Substitutions in a nanobody designed against a DNA methylase

The starting design was a nanobody (VHH) modelled against a helix and a neighbouring strand of a DNA methylase from the FCB group, whose sequence here may be a single domain. All structures were computed, and every statement about binding rests on a prediction of the interface, with nothing measured.

Target sequence: MEIKKGYLSYNKTLKEKSRKLRNNSTLGEVLLWKQLRAGQMKGYKLNRQKPLGNYIVDFYCKKLNLVIEIDGKSHLLEPELDVIREQYLESLGLSVIRVTEMEVRKNMIHVLYVIESFIEQFEDSQESPVSR

Starting design: QLQLVESGGGLVQAGGSMRLSCAASGTIIKYHMGWHRQAPGKQRELVARIWKGSIYYDDSVKGRFTISRDNTKNTVYLQMNSLKVEDTAVYYCAAEETEKLGATIYADFYWGQGTQVTVSS

Predicted starting complex, target first:
């Protein structure tokens, strides 16, 4: 299977996979965007389908250093690509909220609760005084 | 595993008041605690939540409902005043814990069994 080839083959596969994901928005991606757009999450603006290096992430907020990914069944097919993607996002200092398609479709309130909890924790950390 | 038990539900006349309690089997200080409700045929909705000094209320209950917590008793409360027929629902207590592994944030949710609140006109 070609997923085990070196980095050069891997980058070509990543581009093809990213293009396929970008061209075939899932119902979960549509539903979640309806909740996130126009600053609906505590006034934070998110971008969808944001390019970050060689990857396109589902949702991104610069002010929060936050990526939100709707995690499908891709882990079963290409787990090495997911690890490399995760490591890259971590190297940029980003936090990643991963939710499943099923959670978005069946349990949207839990998805929103996780995002709001992150925002609250983020805002709390910004209010801590710097010890000097 | 955190266990949550709601109490205080029942039948109340419109315009009345009721206080719900949610007793946890362990410390609640690290959790985002919340009350959700589900009316027949509707999706479960967030009513109120509390984490440290942050409190959220759904617009339909602002000014009427008050969420509070007692960390020494591991209990969360929902004081419901000026109740309306549309407040009729099963009310669920929820606790959320997040864990970060690398860059990724995972969440676990714990739910109570629910307590019925019925508001009659």
């Amino acid at each position: 299977m070609e997923i085990k080839k070196g980095y050069l083959s891997y980058n070509k596969t990543l581009k093809e996979k990213s293009r396929k994901l970008r061209n075939n928005s899932t119902l979960g991606e549509v539903l979640l965007w309806k909740q996130l757009r126009a600053g609906q999450m505590k006034g934070y603006k998110l971008n969808r389908q944001k390019p970050l290096g060689n990857y396109i992430v589902d949702f991104y907020c610069k002010k929060l250093n936050l990526v939100i990914e709707i995690d499908g069944k891709s882990h079963l097919l290409e787990p090495e690509l997911d690890v490399i993607r995760e490591q890259y996002l971590e190297s940029l200092g980003l936090s990643v909220i991963r939710v499943t398609e099923m959670e978005v479709r069946k349990n949207m309130i839990h998805v929103l609760y996780v995002i709001e909890s992150f925002i609250e924790q983020f805002e709390d950390s910004q209010e801590s005084p710097v010890s000097r | 595993q955190l266990q949550l038990v709601e109490s205080g539900g029942g039948l109340v006349q419109a315009g009345g008041s009721m206080r719900l309690s949610c007793a946890a089997s362990g410390t609640i200080i690290k959790y985002h605690m919340g009350w959700h409700r589900q009316a027949p045929g509707k999706q479960r909705e967030l009513v109120a939540r509390i984490w440290k000094g942050s409190i959220y209320y759904d617009d339909s209950v602002k000014g009427r409902f008050t969420i509070s917590r007692d960390n020494t008793k591991n209990t969360v409360y929902l004081q419901m005043n000026s109740l309306k027929v549309e407040d009729t629902a099963v009310y669920y207590c929820a606790a959320e814990e997040t864990e970060k592994l690398g860059a990724t944030i995972y969440a676990d949710f714990y739910w109570g069994q629910g307590t019925q609140v019925t508001v009659s006109s």

Residues are numbered sequentially along each chain, not by an antibody scheme. The binder's CDR3 paired its backbone with the target strand at Val96 and reached across to Val114 and Phe118 on the helix. CDR1 lay over target Ser117 and Gln121, CDR2 faced the acidic Glu116, Glu120 and Asp124, and the framework met Ile109, His110 and Tyr113. Each round altered the current lead, the best design up to then, and was compared with it.

Round 1 made T98L in CDR3, where the threonine had hydrogen bonded to target Gln121. The variant ranked higher and became the current lead. Leu98 rested against target Ser117, Phe118 and Gln121, suggesting that nonpolar coverage of this patch was worth more than the hydrogen bond.

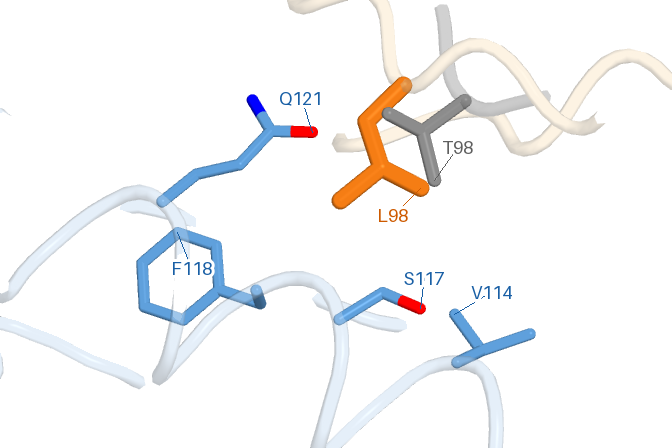
T98L, with the old side chain in gray, the new one in orange, and target Val114, Ser117, Phe118 and Gln121 in blue. These views use one predicted model apiece and draw its polar contacts as dashes; the text goes by what most predictions agree on, which may be fewer bonds.

Round 2 tried R49Y in CDR2. The arginine had lain against target Tyr113 and formed salt bridges with Glu116 and Glu120. The predicted effect was negative. Tyr49 only grazed target His110, and binder His32 and Trp51 traded packing at Gln121 for packing at Tyr113. Losing the charge pairs probably loosened the hold on the acidic side of the helix.

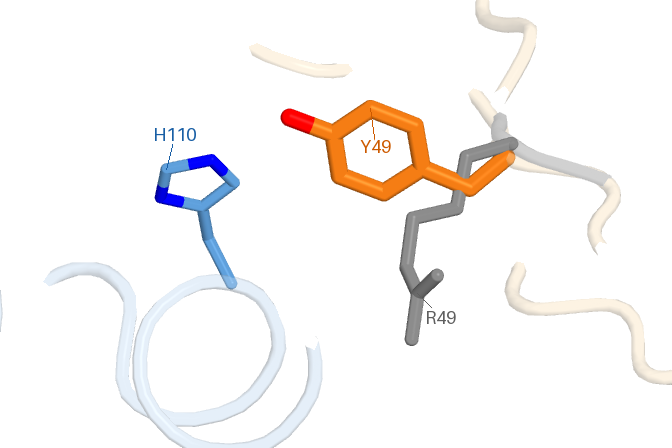
R49Y near target His110, with the old binder laid onto the new pose.

In round 3, L98G removed the side chain that covered target Ser117, Phe118 and Gln121. This design ranked far lower, and no reliable binding arrangement was predicted. Glycine presumably left the patch bare and made CDR3 more flexible.

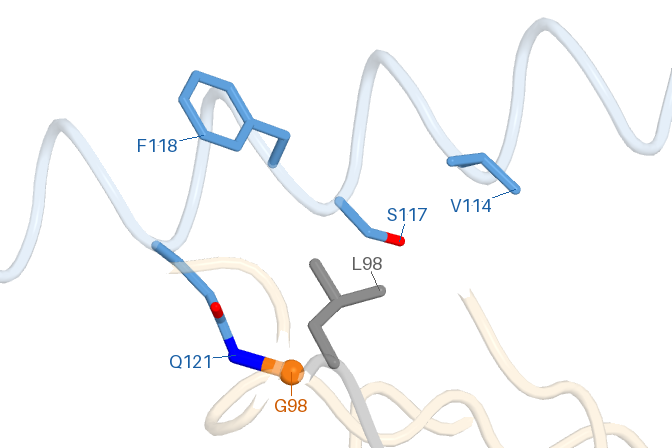
L98G with target Val114, Ser117, Phe118 and Gln121.

Round 4 combined K52H in CDR2 with A103N in CDR3. Lys52 had formed a salt bridge with target Asp124, while Ala103 had touched Leu89 and Glu90 and bonded through its backbone to Glu86 and Val96. The predicted effect was strongly negative, and the binder could not be placed with confidence. Histidine, being mostly neutral, may have weakened the charge pair, and asparagine may have crowded the strand, but their shares could not be separated.

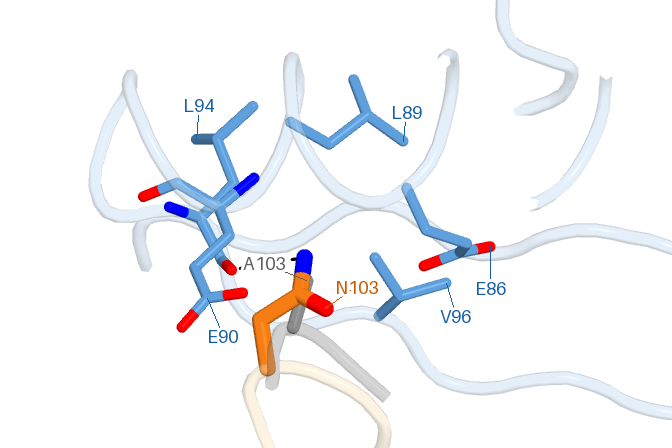
A103N among target Glu86, Leu89, Glu90 and Val96.

Round 5 paired R49F with G102Q in CDR3. Arg49 had engaged target Tyr113, Glu116 and Glu120, whereas Gly102 had only brushed Glu86 and Glu90. The pair ranked far lower. Phe49 still met target Tyr113 and Gln102 leaned on Glu90, but the salt bridges were gone, the binder shifted, and its His32 lost a hydrogen bond to Glu120. The missing charge was a plausible cause, though replacing a flexible glycine could also have contributed.

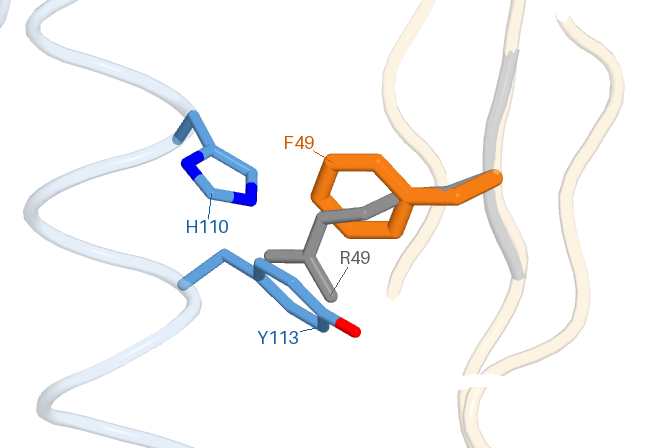
R49F beside target His110 and Tyr113, with the old binder superimposed on the new pose.

Round 6 introduced W51P at a CDR2 tryptophan that had spread over target Glu120 and Gln121. It ranked lower than the current lead. Pro51 reached only Glu120, and binder His32 also stopped packing against Gln121. The small ring probably covered too little of the helix and may have constrained the loop.

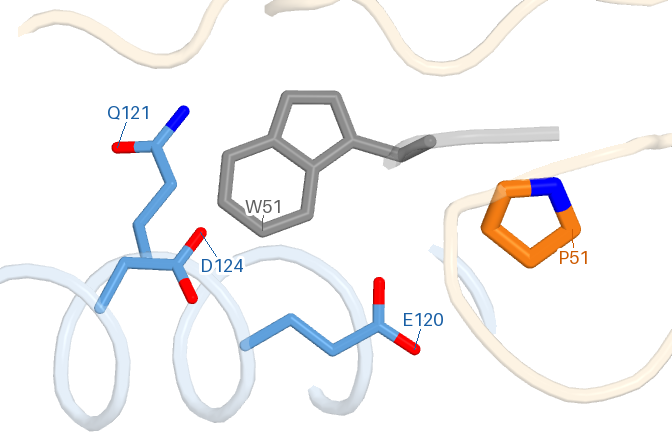
W51P with target Glu120, Gln121 and Asp124.

Round 7 tested L98W, enlarging the residue that sat against target Ser117, Phe118 and Gln121. The result was a large negative predicted effect. No dependable pose emerged to explain it, but the indole may have been too bulky for the space leucine had occupied.

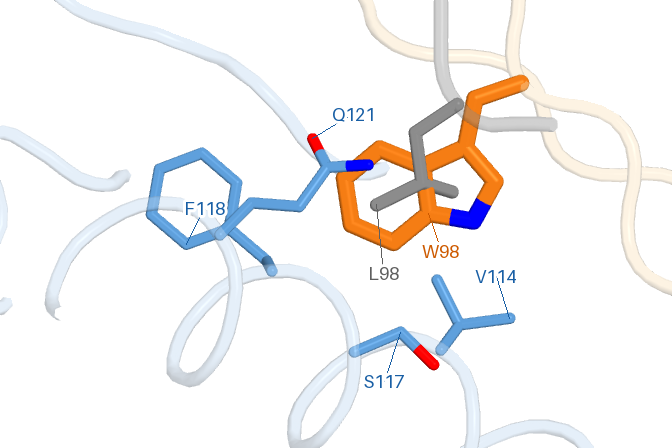
L98W with target Val114, Ser117, Phe118 and Gln121.

Round 8 brought together S54Y in CDR2 and L101R in CDR3. Ser54 had scarcely reached target Glu120, and Leu101 had made only glancing contact with Glu86. The design ranked higher, and both substitutions passed into the current lead. Tyr54 lay against target Glu120 and Asp124, while Arg101 remained marginal. Wider coverage of the helix by the ring seemed the likelier explanation, although neither substitution was tested alone.

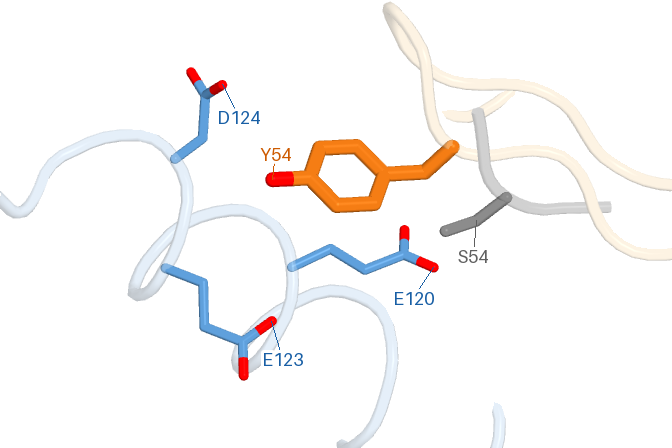
S54Y beside target Glu120, Glu123 and Asp124.

Round 9 made E96L in CDR3, where the glutamate had touched target Tyr113 and hydrogen bonded to Ser117. The predicted effect was positive, and the substitution was carried forward. Leu96 contacted target Tyr113 and Val114. Binder His32 now bonded to Ser117, and the backbones of His32 and Gly34 bonded to Tyr113, although binder Leu46 lost touch with that ring. Leucine probably suited this largely nonpolar spot better than a partly buried charge, with His32 taking over the polar role.

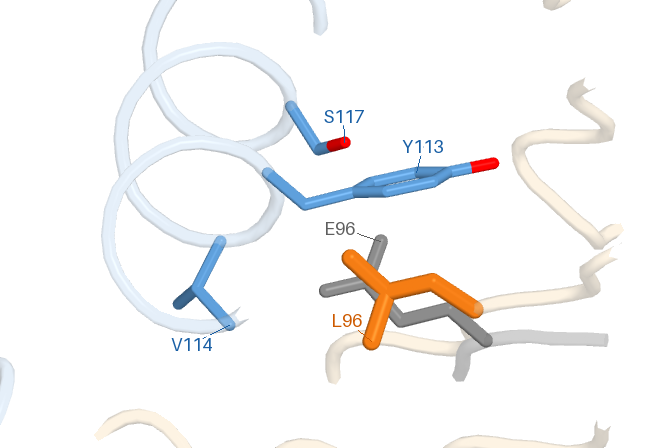
E96L with target Tyr113, Val114 and Ser117.

In round 10, L98E put a carboxylate where leucine had met target Ser117, Phe118 and Gln121. The variant ranked far lower and had no trustworthy pose. Burying a negative charge beside a phenylalanine, on an already acidic helix, was likely costly.

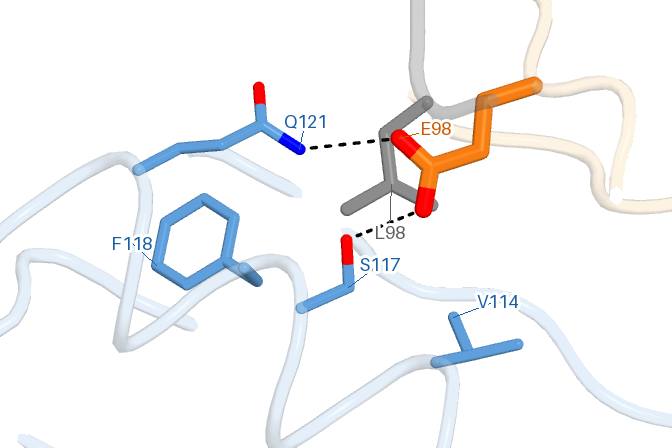
L98E with target Val114, Ser117, Phe118 and Gln121.

Round 11 tried I105V in CDR3. The isoleucine had contacted target Ser95, Val96, Ile97 and Phe118, pairing its backbone with Val96. The ranking was essentially unchanged, and the current lead kept Ile105. Val105 preserved the pairing and all the packing except that with Ser95, while binder His36 lost contact with target Ile109. A slightly smaller branched side chain apparently did much the same job.

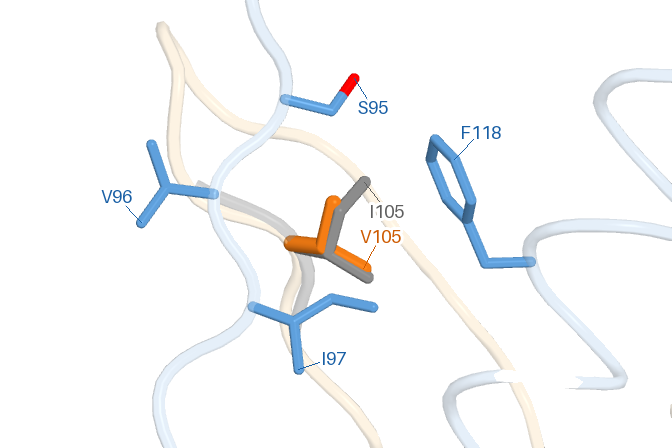
I105V against target Ser95, Val96, Ile97 and Phe118.

Round 12 joined W51Q with L98N. Trp51 had covered target Glu120, Gln121 and Asp124, and Leu98 the adjoining Ser117, Phe118 and Gln121. Together they had a strongly negative predicted effect, leaving the binder's placement uncertain. Both exchanged hydrophobic surface for a polar amide, so either or both could have been responsible.

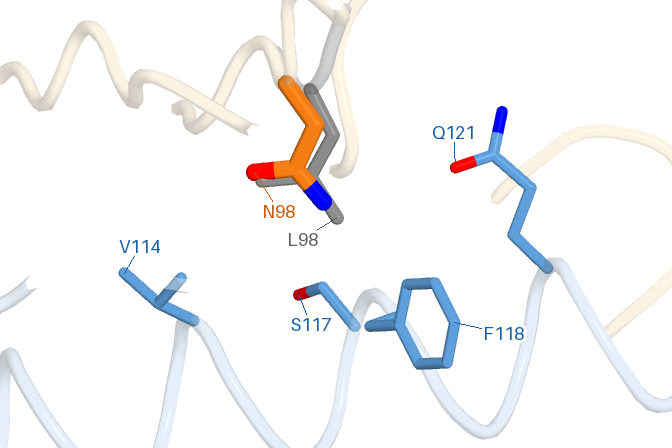
L98N with target Val114, Ser117, Phe118 and Gln121.

Round 13 made L98P, again replacing the leucine on target Ser117, Phe118 and Gln121. It ranked far below the current lead. Pro98 retained only Gln121, and binder Ala107 and Phe109 both came away from target Val114. Proline probably filled the site poorly and distorted CDR3 beyond the substituted position.

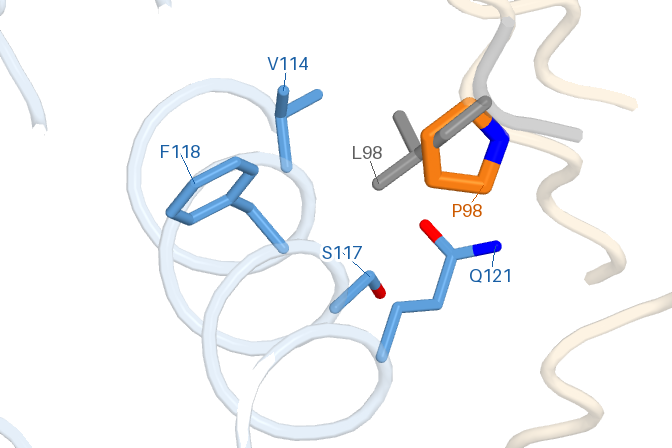
L98P with target Val114, Ser117, Phe118 and Gln121.

Round 14 combined K52Y and A103K. Lys52 had paired with target Asp124, and Ala103 had sat against Glu90 with backbone bonds to Glu86 and Val96. The predicted effect was large and negative. Tyr52 found no consistent partner. Lys103 touched target Glu90 and kept the pairing with Val96, but both it and binder Thr104 lost their hydrogen bonds to Glu86. The cost may have come from the lost salt bridge, from a long side chain disturbing CDR3, or from both.

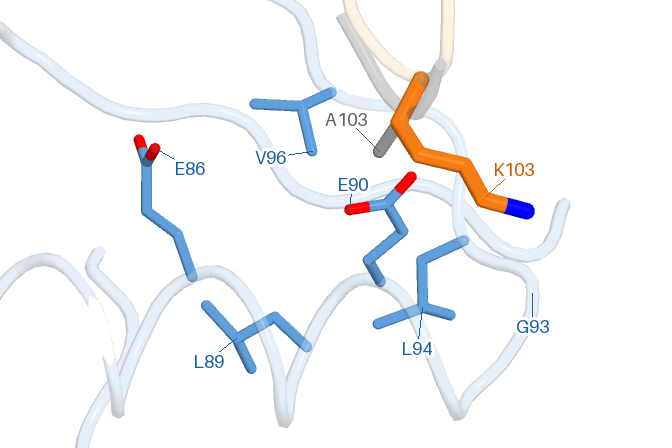
A103K among target Glu86, Leu89, Glu90 and Val96.

In round 15, Y54F removed the hydroxyl from a tyrosine that had rested on target Glu120 and Asp124 and hydrogen bonded to the latter. The variant ranked about level, and Tyr54 stayed. Phe54 lay along target Glu120, Glu123 and Asp124 without those bonds, suggesting that the ring mattered more than the hydroxyl.

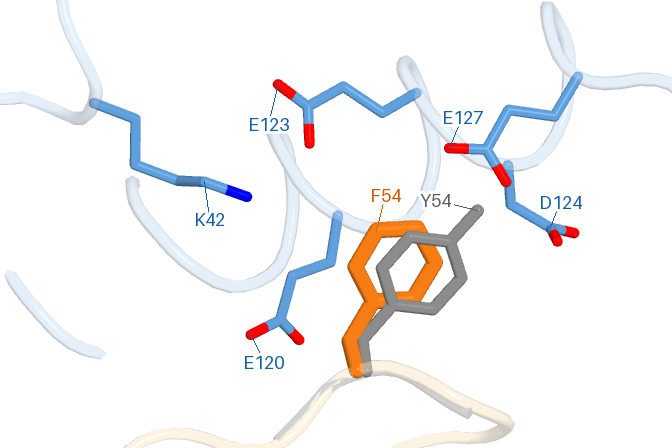
Y54F with target Lys42, Glu120, Glu123, Asp124 and Glu127.

Round 16 tested L98I, exchanging the leucine at target Ser117, Phe118 and Gln121 for its isomer. The predicted effect was roughly neutral, and the current lead retained Leu98. Isoleucine reached the same residues, so the site appeared to accept different branching when size and hydrophobicity were preserved.

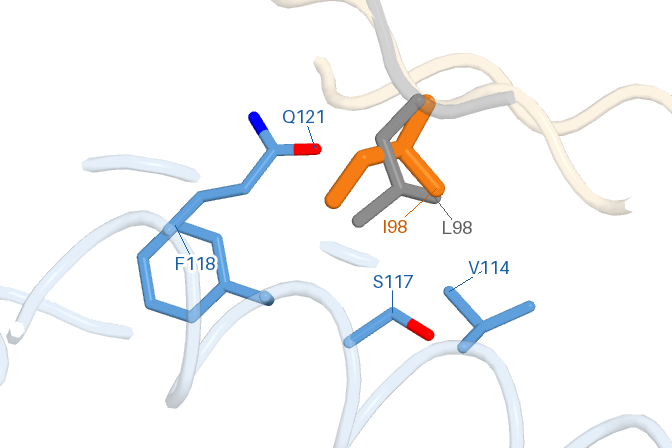
L98I with target Val114, Ser117, Phe118 and Gln121.

Round 17 made R49Q, replacing the arginine that had touched target Tyr113 and bridged to Glu116 and Glu120. This design ranked far lower. The binder moved, with Gln49 bonding to target Asn107 and contacting Ile109. Binder Trp51 picked up Ile109 and Leu112, while His32 lost its hydrogen bonds to Tyr113 and Ser117. As with the aromatic replacements, a neutral side chain seemed unable to hold CDR2 in place on the acidic surface.

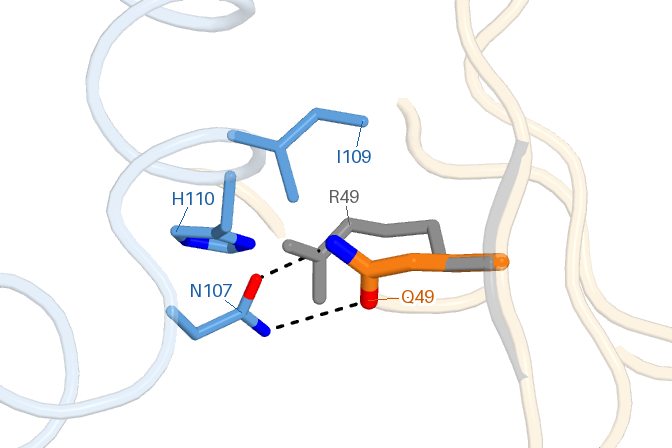
R49Q near target Asn107, Ile109 and His110, with the old binder overlaid on the new pose.

The best design overall was the lead from round 9, carrying S54Y, E96L, T98L and L101R. It ranked far higher than the start, and its interface was predicted with confidence.

Final design: QLQLVESGGGLVQAGGSMRLSCAASGTIIKYHMGWHRQAPGKQRELVARIWKGYIYYDDSVKGRFTISRDNTKNTVYLQMNSLKVEDTAVYYCAALELEKRGATIYADFYWGQGTQVTVSS

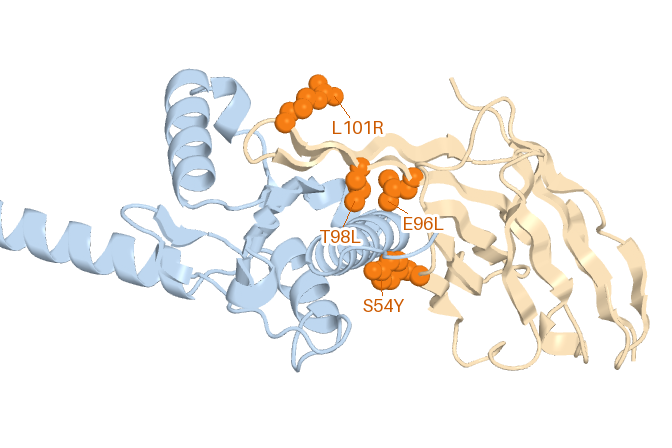
The whole final complex, with the target pale blue, the binder pale orange, and side chains that differ from the start as orange spheres.

The predictions favored a binder with aliphatic side chains against the target helix from Tyr113 to Gln121. Binder position 96 did better with leucine than glutamate. Position 98 called for leucine or isoleucine: threonine ranked below leucine, and glycine, proline, tryptophan and glutamate far below, as did asparagine in a paired substitution. Along the target's acidic Glu116, Glu120 and Asp124, they favored positive charge flanked by rings, with arginine at binder position 49, tryptophan at 51, and tyrosine or phenylalanine at 54. Neutral replacements for Arg49 and proline at 51 were changes to avoid.

At the target strand, the favored designs kept the backbone pairing with Val96 and used isoleucine or valine at binder position 105. Lysine at 52 and a small alanine at 103 were the safer choices, with the caution that these positions were only ever changed together.